# Fitting a nanobody to Pontimonas thioredoxin

A lone leucine sits among aspartates on a loop of thioredoxin from Pontimonas, a greasy spot on an acidic surface. That loop, with the helix before it and the strand after it, is the site our nanobody faces.

Target: MPVTITLIGKPGCHLCDDARAVIAEVADDALDVEFDEVSLDDNPLWSELYGELIPVVLVNGKELAHWRVDKKELSHAVNTALAEAS

Starting nanobody: QVQLVESGGGSVQAGGSLRLSCAASGSSISISNAGWYRQAPGKQRELVAAIYRDGRTEYADFVKGRFTISRDNAKNTVYLQMNSLKPEDTAVYYCKAQIRYNDPTGRRYPYWGQGTQVTVSS

Folding the sequences together gives this model.
């Protein structure tokens, strides 16, 4: 079963760009990972929930980090989720 | 929509060779990481070989140098060269590929092929 990394962010967000780079590195090292992005511009409910926290990084819908994400922490969360999905 | 189309399966005598292909179709997409898996009757699906976007490869222990995974990025295709085939290699072989969309986010999603039968006779 794939593990989903979700970035909640918006266009023009400098911290979101940093998070995307970390996510790309983690996704490039794993076979069963998908990466989706949700823009607050298109999601008013999520803007209310996450507007001051972006970028928010979720792993299988669970918040892992906001504002900044550490590569080691993300890799660990993804690998743990992959093991649990098998 | 994105599809993975496998080909190259079939029947072969022990000691023979087959080459499997997995072509990704779709607009403005590319293969990131990919792998071949196999499932024999009554067994769990298992990884055979993987190839990463940067070209690194991994092989299951049972491969023992007999199989080679490769990719052709211009054709969006991943290959599995299978040499020195044994009857225990008989299985349905599945391609799995992480497909990256050509957009600024770098979104990517895994897809599975339909499977192709490999049968090795003694």
């Amino acid at each position: 079963m794939p593990v989903t990394i979700t970035l909640i962010g918006k266009p023009g967000c400098h911290l979101c760009d940093d998070a995307r780079a970390v996510i790309a590195e983690v996704a490039d090292d794993a076979l069963d990972v998908e990466f989706d992005e949700v823009s607050l511009d298109d999601n008013p409910l999520w803007s209310e929930l996450y507007g001051e926290l972006i970028p928010v990084v979720l792993v299988n819908g669970k918040e892992l980090a906001h504002w900044r994400v550490d590569k080691k922490e993300l890799s660990h969360a993804v690998n743990t989720a992959l093991a649990e999905a098998s | 929509q994105v599809q993975l189309v496998e080909s190259g399966g079939g029947s072969v005598q022990a000691g023979g060779s087959l080459r499997l292909s997995c072509a990704a179709s779709g607009s403005s997409i590319s293969i990131s990481n990919a792998g071949w898996y196999r499932q024999a009757p009554g067994k769990q699906r298992e990884l055979v070989a993987a190839i990463y976007r940067d070209g690194r490869t991994e092989y299951a222990d049972f491969v023992k140098g007999r199989f080679t995974i490769s990719r052709d990025n211009a054709k969006n295709t991943v290959y599995l060269q299978m040499n020195s085939l044994k009857p225990e290699d008989t299985a349905v072989y599945y391609c799995k590929a992480q497909i990256r969309y050509n957009d600024p986010t770098g979104r990517r999603y895994p897809y599975w092929g339909q499977g192709t039968q490999v049968t090795v006779s003694s």

Every structure and outcome here is a computer prediction, not a laboratory measurement. Residues are numbered sequentially along each chain, with no antibody scheme. Each mutant is built on and compared with the template, the best design so far.

## 1. P104V/R107Y

In the binder's CDR3, P104 grazes target R20, and R107 brushes target F35, D36 and E37. P104V/R107Y makes predicted binding weaker. The mutant has no reliable placement. Losing proline's rigidity or a positive charge near acids could be responsible, but the pair cannot separate them.

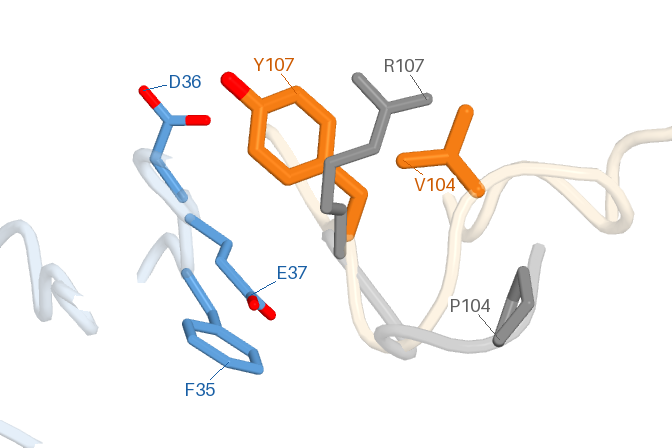
P104V/R107Y overlaid on the template's pose near target F35, D36 and E37, with old side chains gray, new ones orange and target residues blue. Each close-up shows one of several predicted models, with close polar atoms joined by dashes; the text counts only contacts that most of the models share.

## 2. N33F

Binder N33, in CDR1, hydrogen-bonds to the backbone of target A27, D28 and A30 and rests against L31. The binder with N33F should bind less avidly than the template. No convincing complex emerges, probably because a bulky ring cannot replace the amide's hydrogen bonds.

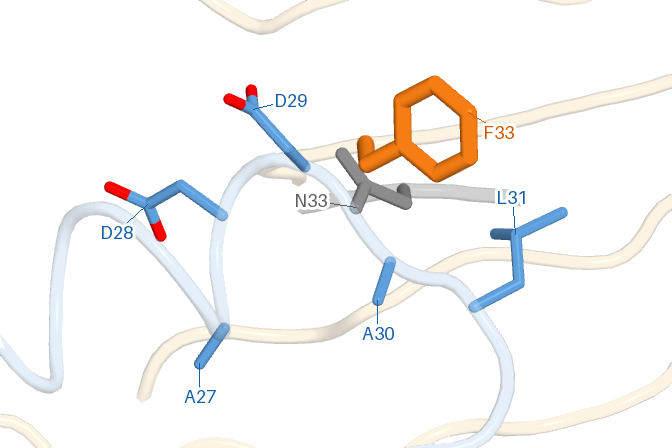
N33F beside target A27 through L31.

## 3. G106W

Binder G106, in CDR3, only skims target F35. With the G106W mutant, the forecast is worse binding. Its position on the target is uncertain. Tryptophan may need more room than is available, or disfavor a backbone shape that glycine allows.

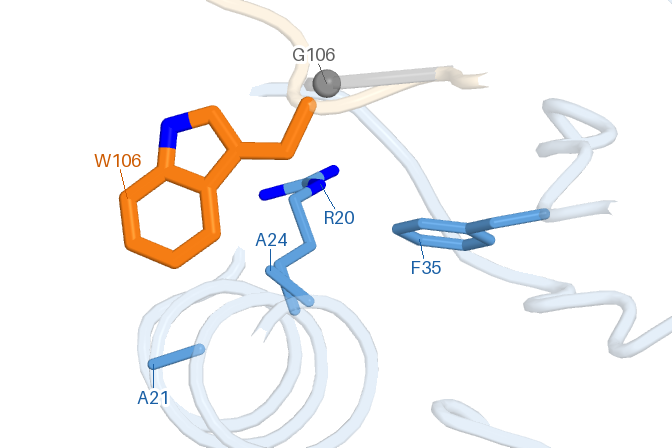
G106W with target R20, A21, A24 and F35.

## 4. P110K

Binder P110, in CDR3, lies against target P2 and E34. The modeled complex suggests that P110K loosens binding. There is no dependable pose to inspect. Lysine might seem suited to nearby acids, but its charged tip may be a poor substitute for nonpolar contact.

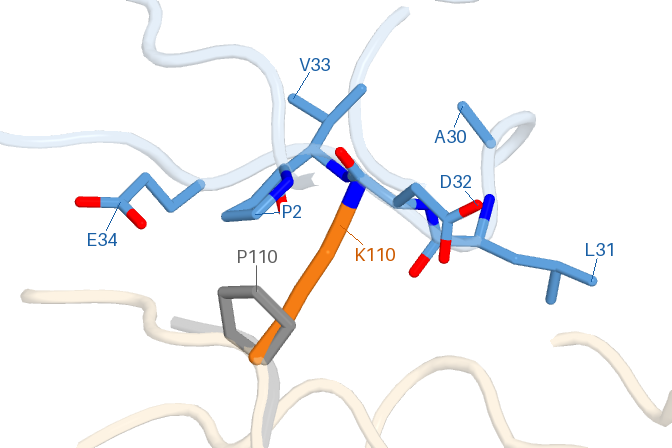
P110K overlaid on the template's pose, with target P2 and A30 through E34.

## 5. Y109E

Binder Y109, in CDR3, leans on target E34 and D36 and hydrogen-bonds to D36. The prediction for Y109E is impaired binding. The docking becomes uncertain, plausibly because the ring is gone and a negative charge now faces acidic neighbors.

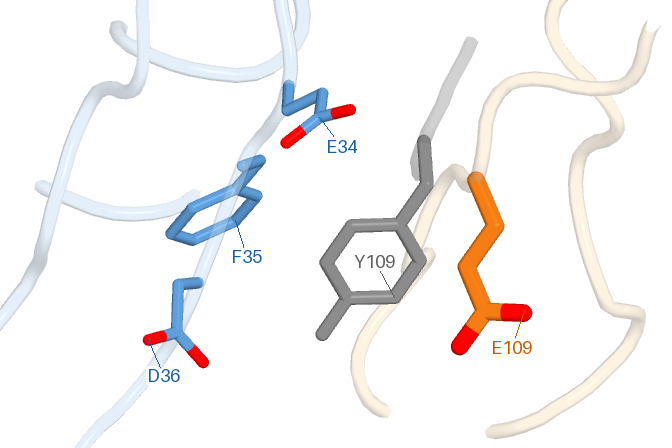
Y109E near target E34, F35 and D36.

## 6. Y52K

Binder Y52, in CDR2, covers target D29 and L31. Y52K makes computed binding weaker. No trustworthy arrangement appears. Although lysine could pair with aspartate, it likely covers the leucine less well than a flat ring does.

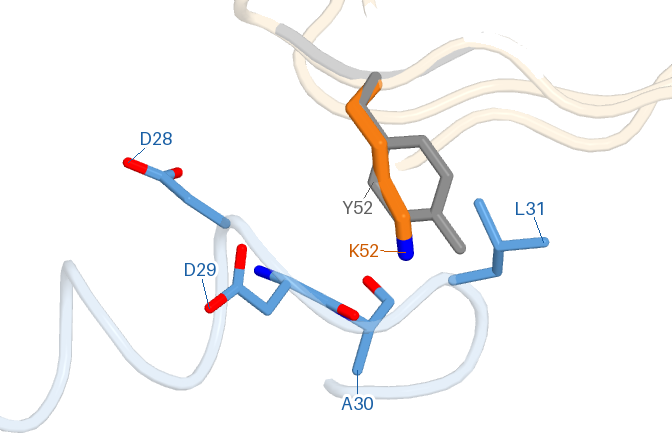
Y52K overlaid on the template's pose, with target D28 through L31.

## 7. R107L

Binder R107 has only glancing contact with target F35, D36 and E37. The R107L binder should bind less avidly than the template. It lacks a settled pose. Direct contacts explain little, though both replacements at this position remove a charge that may attract the acidic strand from a distance.

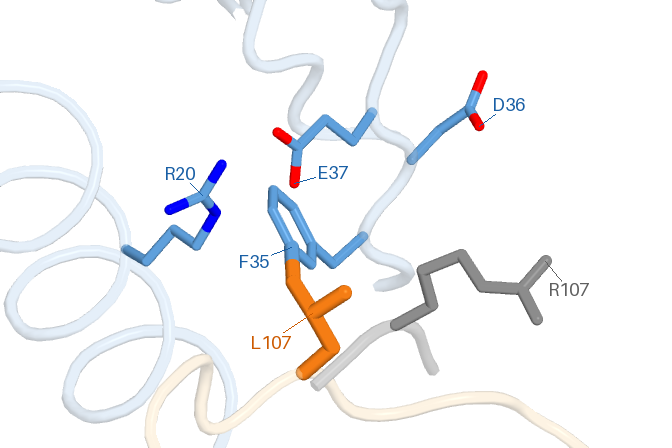
R107L with target R20, F35, D36 and E37.

## 8. Q98N/Y101F

In the binder's CDR3, Q98 hydrogen-bonds to the backbone of target V33, while Y101 has no consistent partner. With Q98N/Y101F, the forecast is better binding, and this mutant becomes the template.

N98 bonds to the backbone of target L31 as well as V33. Binder K96 also reaches the L31 backbone, and binder R53 meets target D28. Binder R108 shifts from target A27 to A24, while binder Y109 leaves target E34. The shorter amide may fit the loop better, but F101, though still without steady contact, could contribute indirectly.

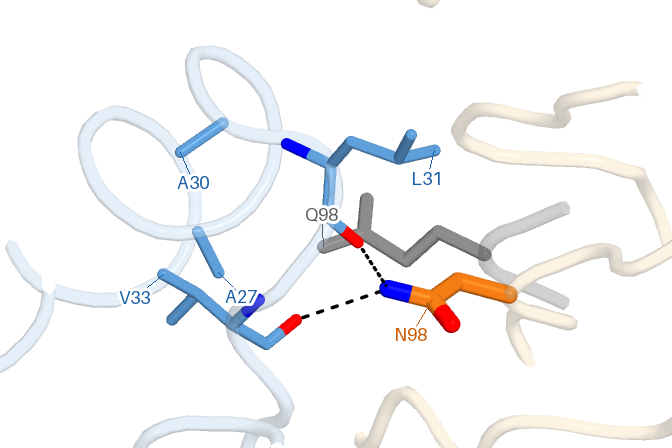
Q98N with target A27, A30, L31 and V33.

## 9. P110A

In this template, binder P110 rests on target E34. The modeled complex suggests that P110A tightens binding greatly, so it is carried forward.

A110 keeps that contact and adds a hydrogen bond from its backbone to E34. Proline has no backbone NH to donate, so freeing this group likely explains the gain. Lysine also offers an NH, yet fared worse on the starting design, suggesting that the side chain or its surroundings matter too.

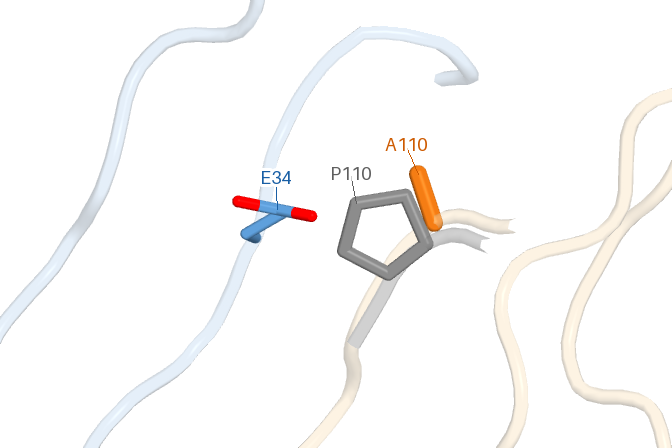
P110A beside target E34.

## 10. Y52F/R108D

Binder Y52 covers target D29, A30 and L31. Binder R108, in CDR3, touches target A24 and F35, forms a salt bridge with D28, and pairs backbone to backbone with F35. The prediction for Y52F/R108D is impaired binding.

F52 preserves the ring's contacts, whereas D108 keeps only the backbone bond. Binder R100 picks up a salt bridge with target D28, and binder L47 loses target L31. Charge reversal near D28 is the likelier cause, although neither mutation is tested alone.

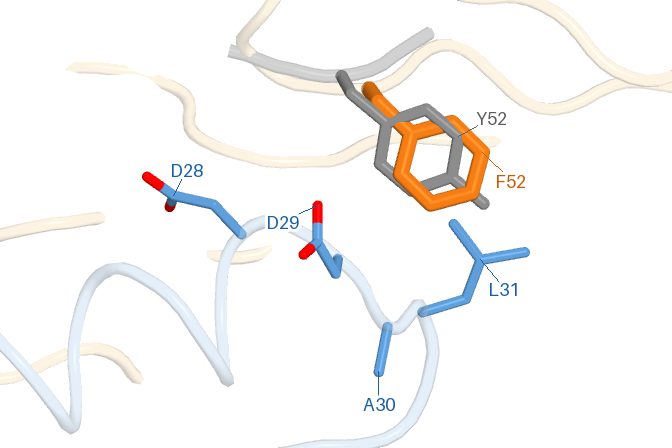
Y52F with target D28 through L31.

## 11. R108H/Y109I

Binder R108 bridges to target D28 and contacts A24 and F35, while binder Y109 touches and hydrogen-bonds to target D36. R108H/Y109I makes predicted binding much weaker.

H108 retains the F35 backbone bond and touches target A24 and A27, but offers D28 only a hydrogen bond. I109 loses target D36 and merely grazes E34 and F35. Both losses may count.

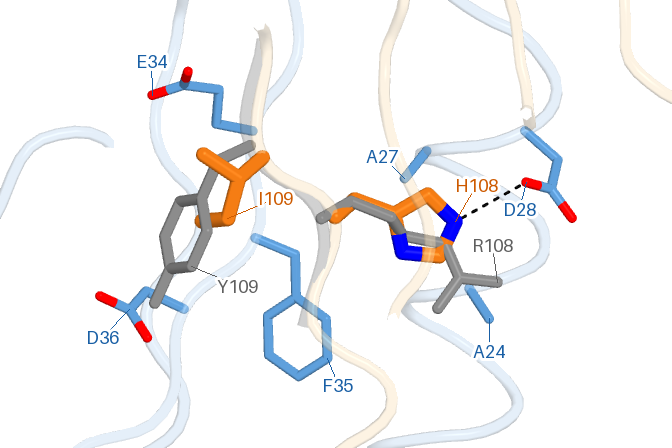
R108H/Y109I with target A24, A27, D28 and E34 through D36.

## 12. G106L

Binder G106 still just brushes target F35. The G106L binder should bind far less avidly than the template. As with tryptophan, no credible pose results, suggesting that this position needs glycine's smallness or backbone freedom.

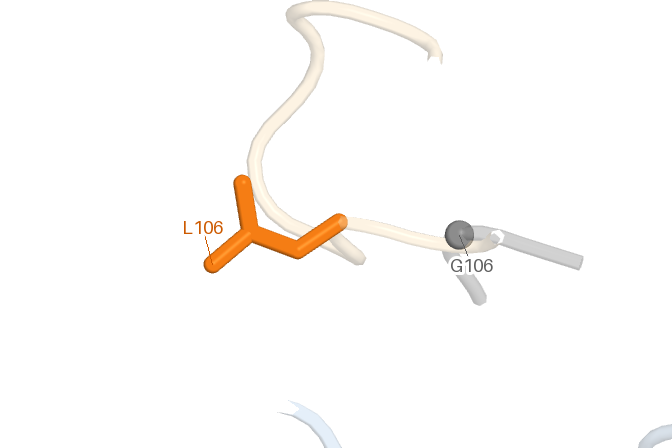
G106L, with no target residue close enough to draw.

## 13. R108F

Binder R108 combines its salt bridge to target D28 with contacts at A24 and F35. With R108F, the forecast is far worse binding.

F108 keeps the F35 backbone bond and spreads over target A27, V33, E34 and F35. Broader packing apparently cannot compensate for the lost charge pair.

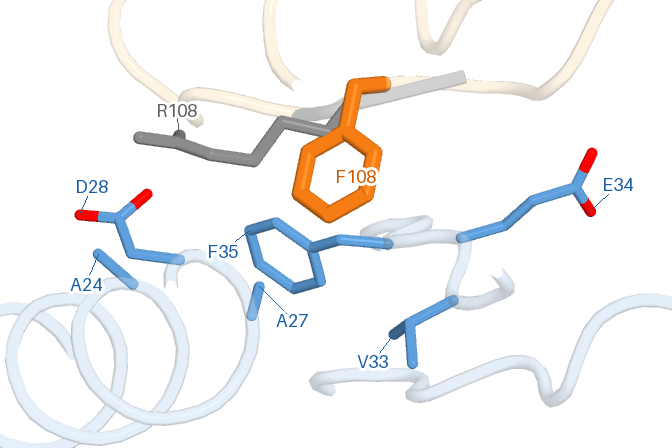
R108F with target A24, A27, D28 and V33 through F35.

## 14. K96R

Binder K96, in CDR3, forms a salt bridge with target D32 and hydrogen-bonds to the L31 backbone. The modeled complex suggests that K96R leaves binding about the same, and the template keeps lysine.

R96 preserves both interactions and adds packing against D32. Either positive side chain seems adequate.

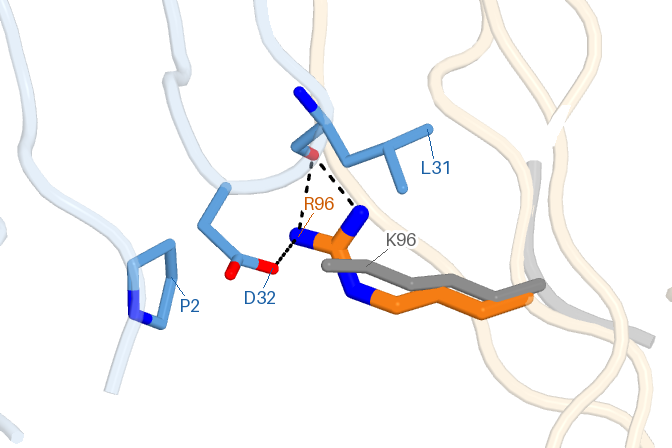
K96R with target P2, L31 and D32.

## 15. A110L

Binder A110 touches target E34 and hydrogen-bonds to it through the backbone. The prediction for A110L is improved binding, making this the new template.

L110 keeps those interactions and extends to target P2 and D32. Binder Y109 regains target E34, although binder K96 loses its bond to the target L31 backbone. Leucine seems to combine a free NH with nonpolar bulk, a pairing that proline, alanine and lysine each lack.

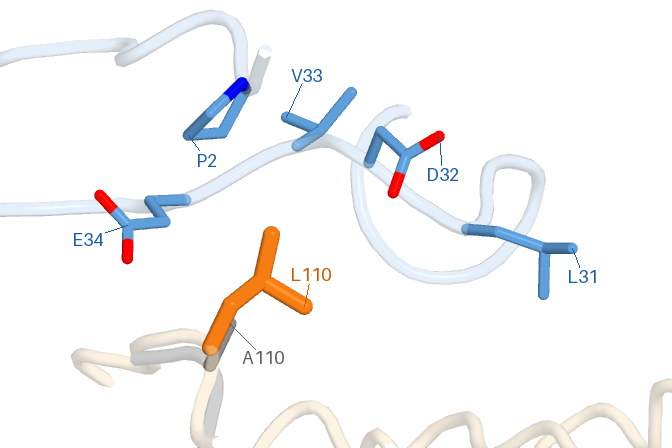
A110L with target P2 and L31 through E34.

## 16. R108H

Binder R108 touches target A24, bridges to D28 and shares a backbone bond with F35. R108H makes computed binding weaker.

H108 bonds to and rests on F35 but loses A24 and D28. Shorter and mostly neutral, histidine probably cannot supply the salt bridge that is missing from every replacement at this position.

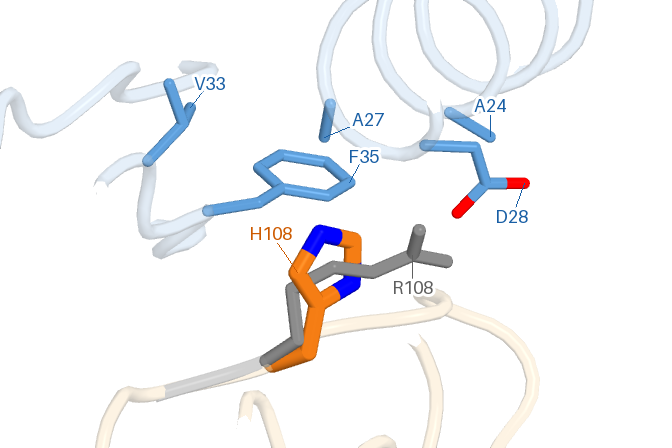
R108H with target A24, A27, D28, V33 and F35.

## What this target wants

The best design overall is mutant 15, carrying Q98N/Y101F/P110L relative to the start. It is predicted to bind far better than the starting nanobody, with a confidently modeled interface.

Final nanobody: QVQLVESGGGSVQAGGSLRLSCAASGSSISISNAGWYRQAPGKQRELVAAIYRDGRTEYADFVKGRFTISRDNAKNTVYLQMNSLKPEDTAVYYCKANIRFNDPTGRRYLYWGQGTQVTVSS

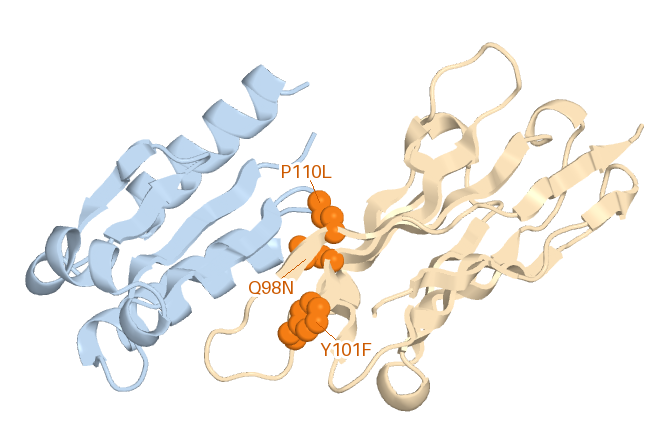
The final complex, with the target pale blue, the binder pale orange and side chains that differ from the start as orange spheres.

The predictions favor positive binder side chains facing the target's aspartates: R108 at D28, and lysine or arginine at position 96 facing D32. Binder R53 and R56 also pair with target D28 and D29, though neither is varied. Around target L31, the favored arrangement is an aromatic ring at binder position 52, with binder N33 and N98 bonding to nearby target backbone. N98's benefit is seen only together with F101.

Along the target strand, the predictions favor binder Y109 against D36, and a nonpolar residue with a free backbone NH at position 110, with leucine the best of those tried. They disfavor bulk at binder positions 33 and 106, lysine at 52 or 110, glutamate at 109, and giving up arginine at 107 or 108.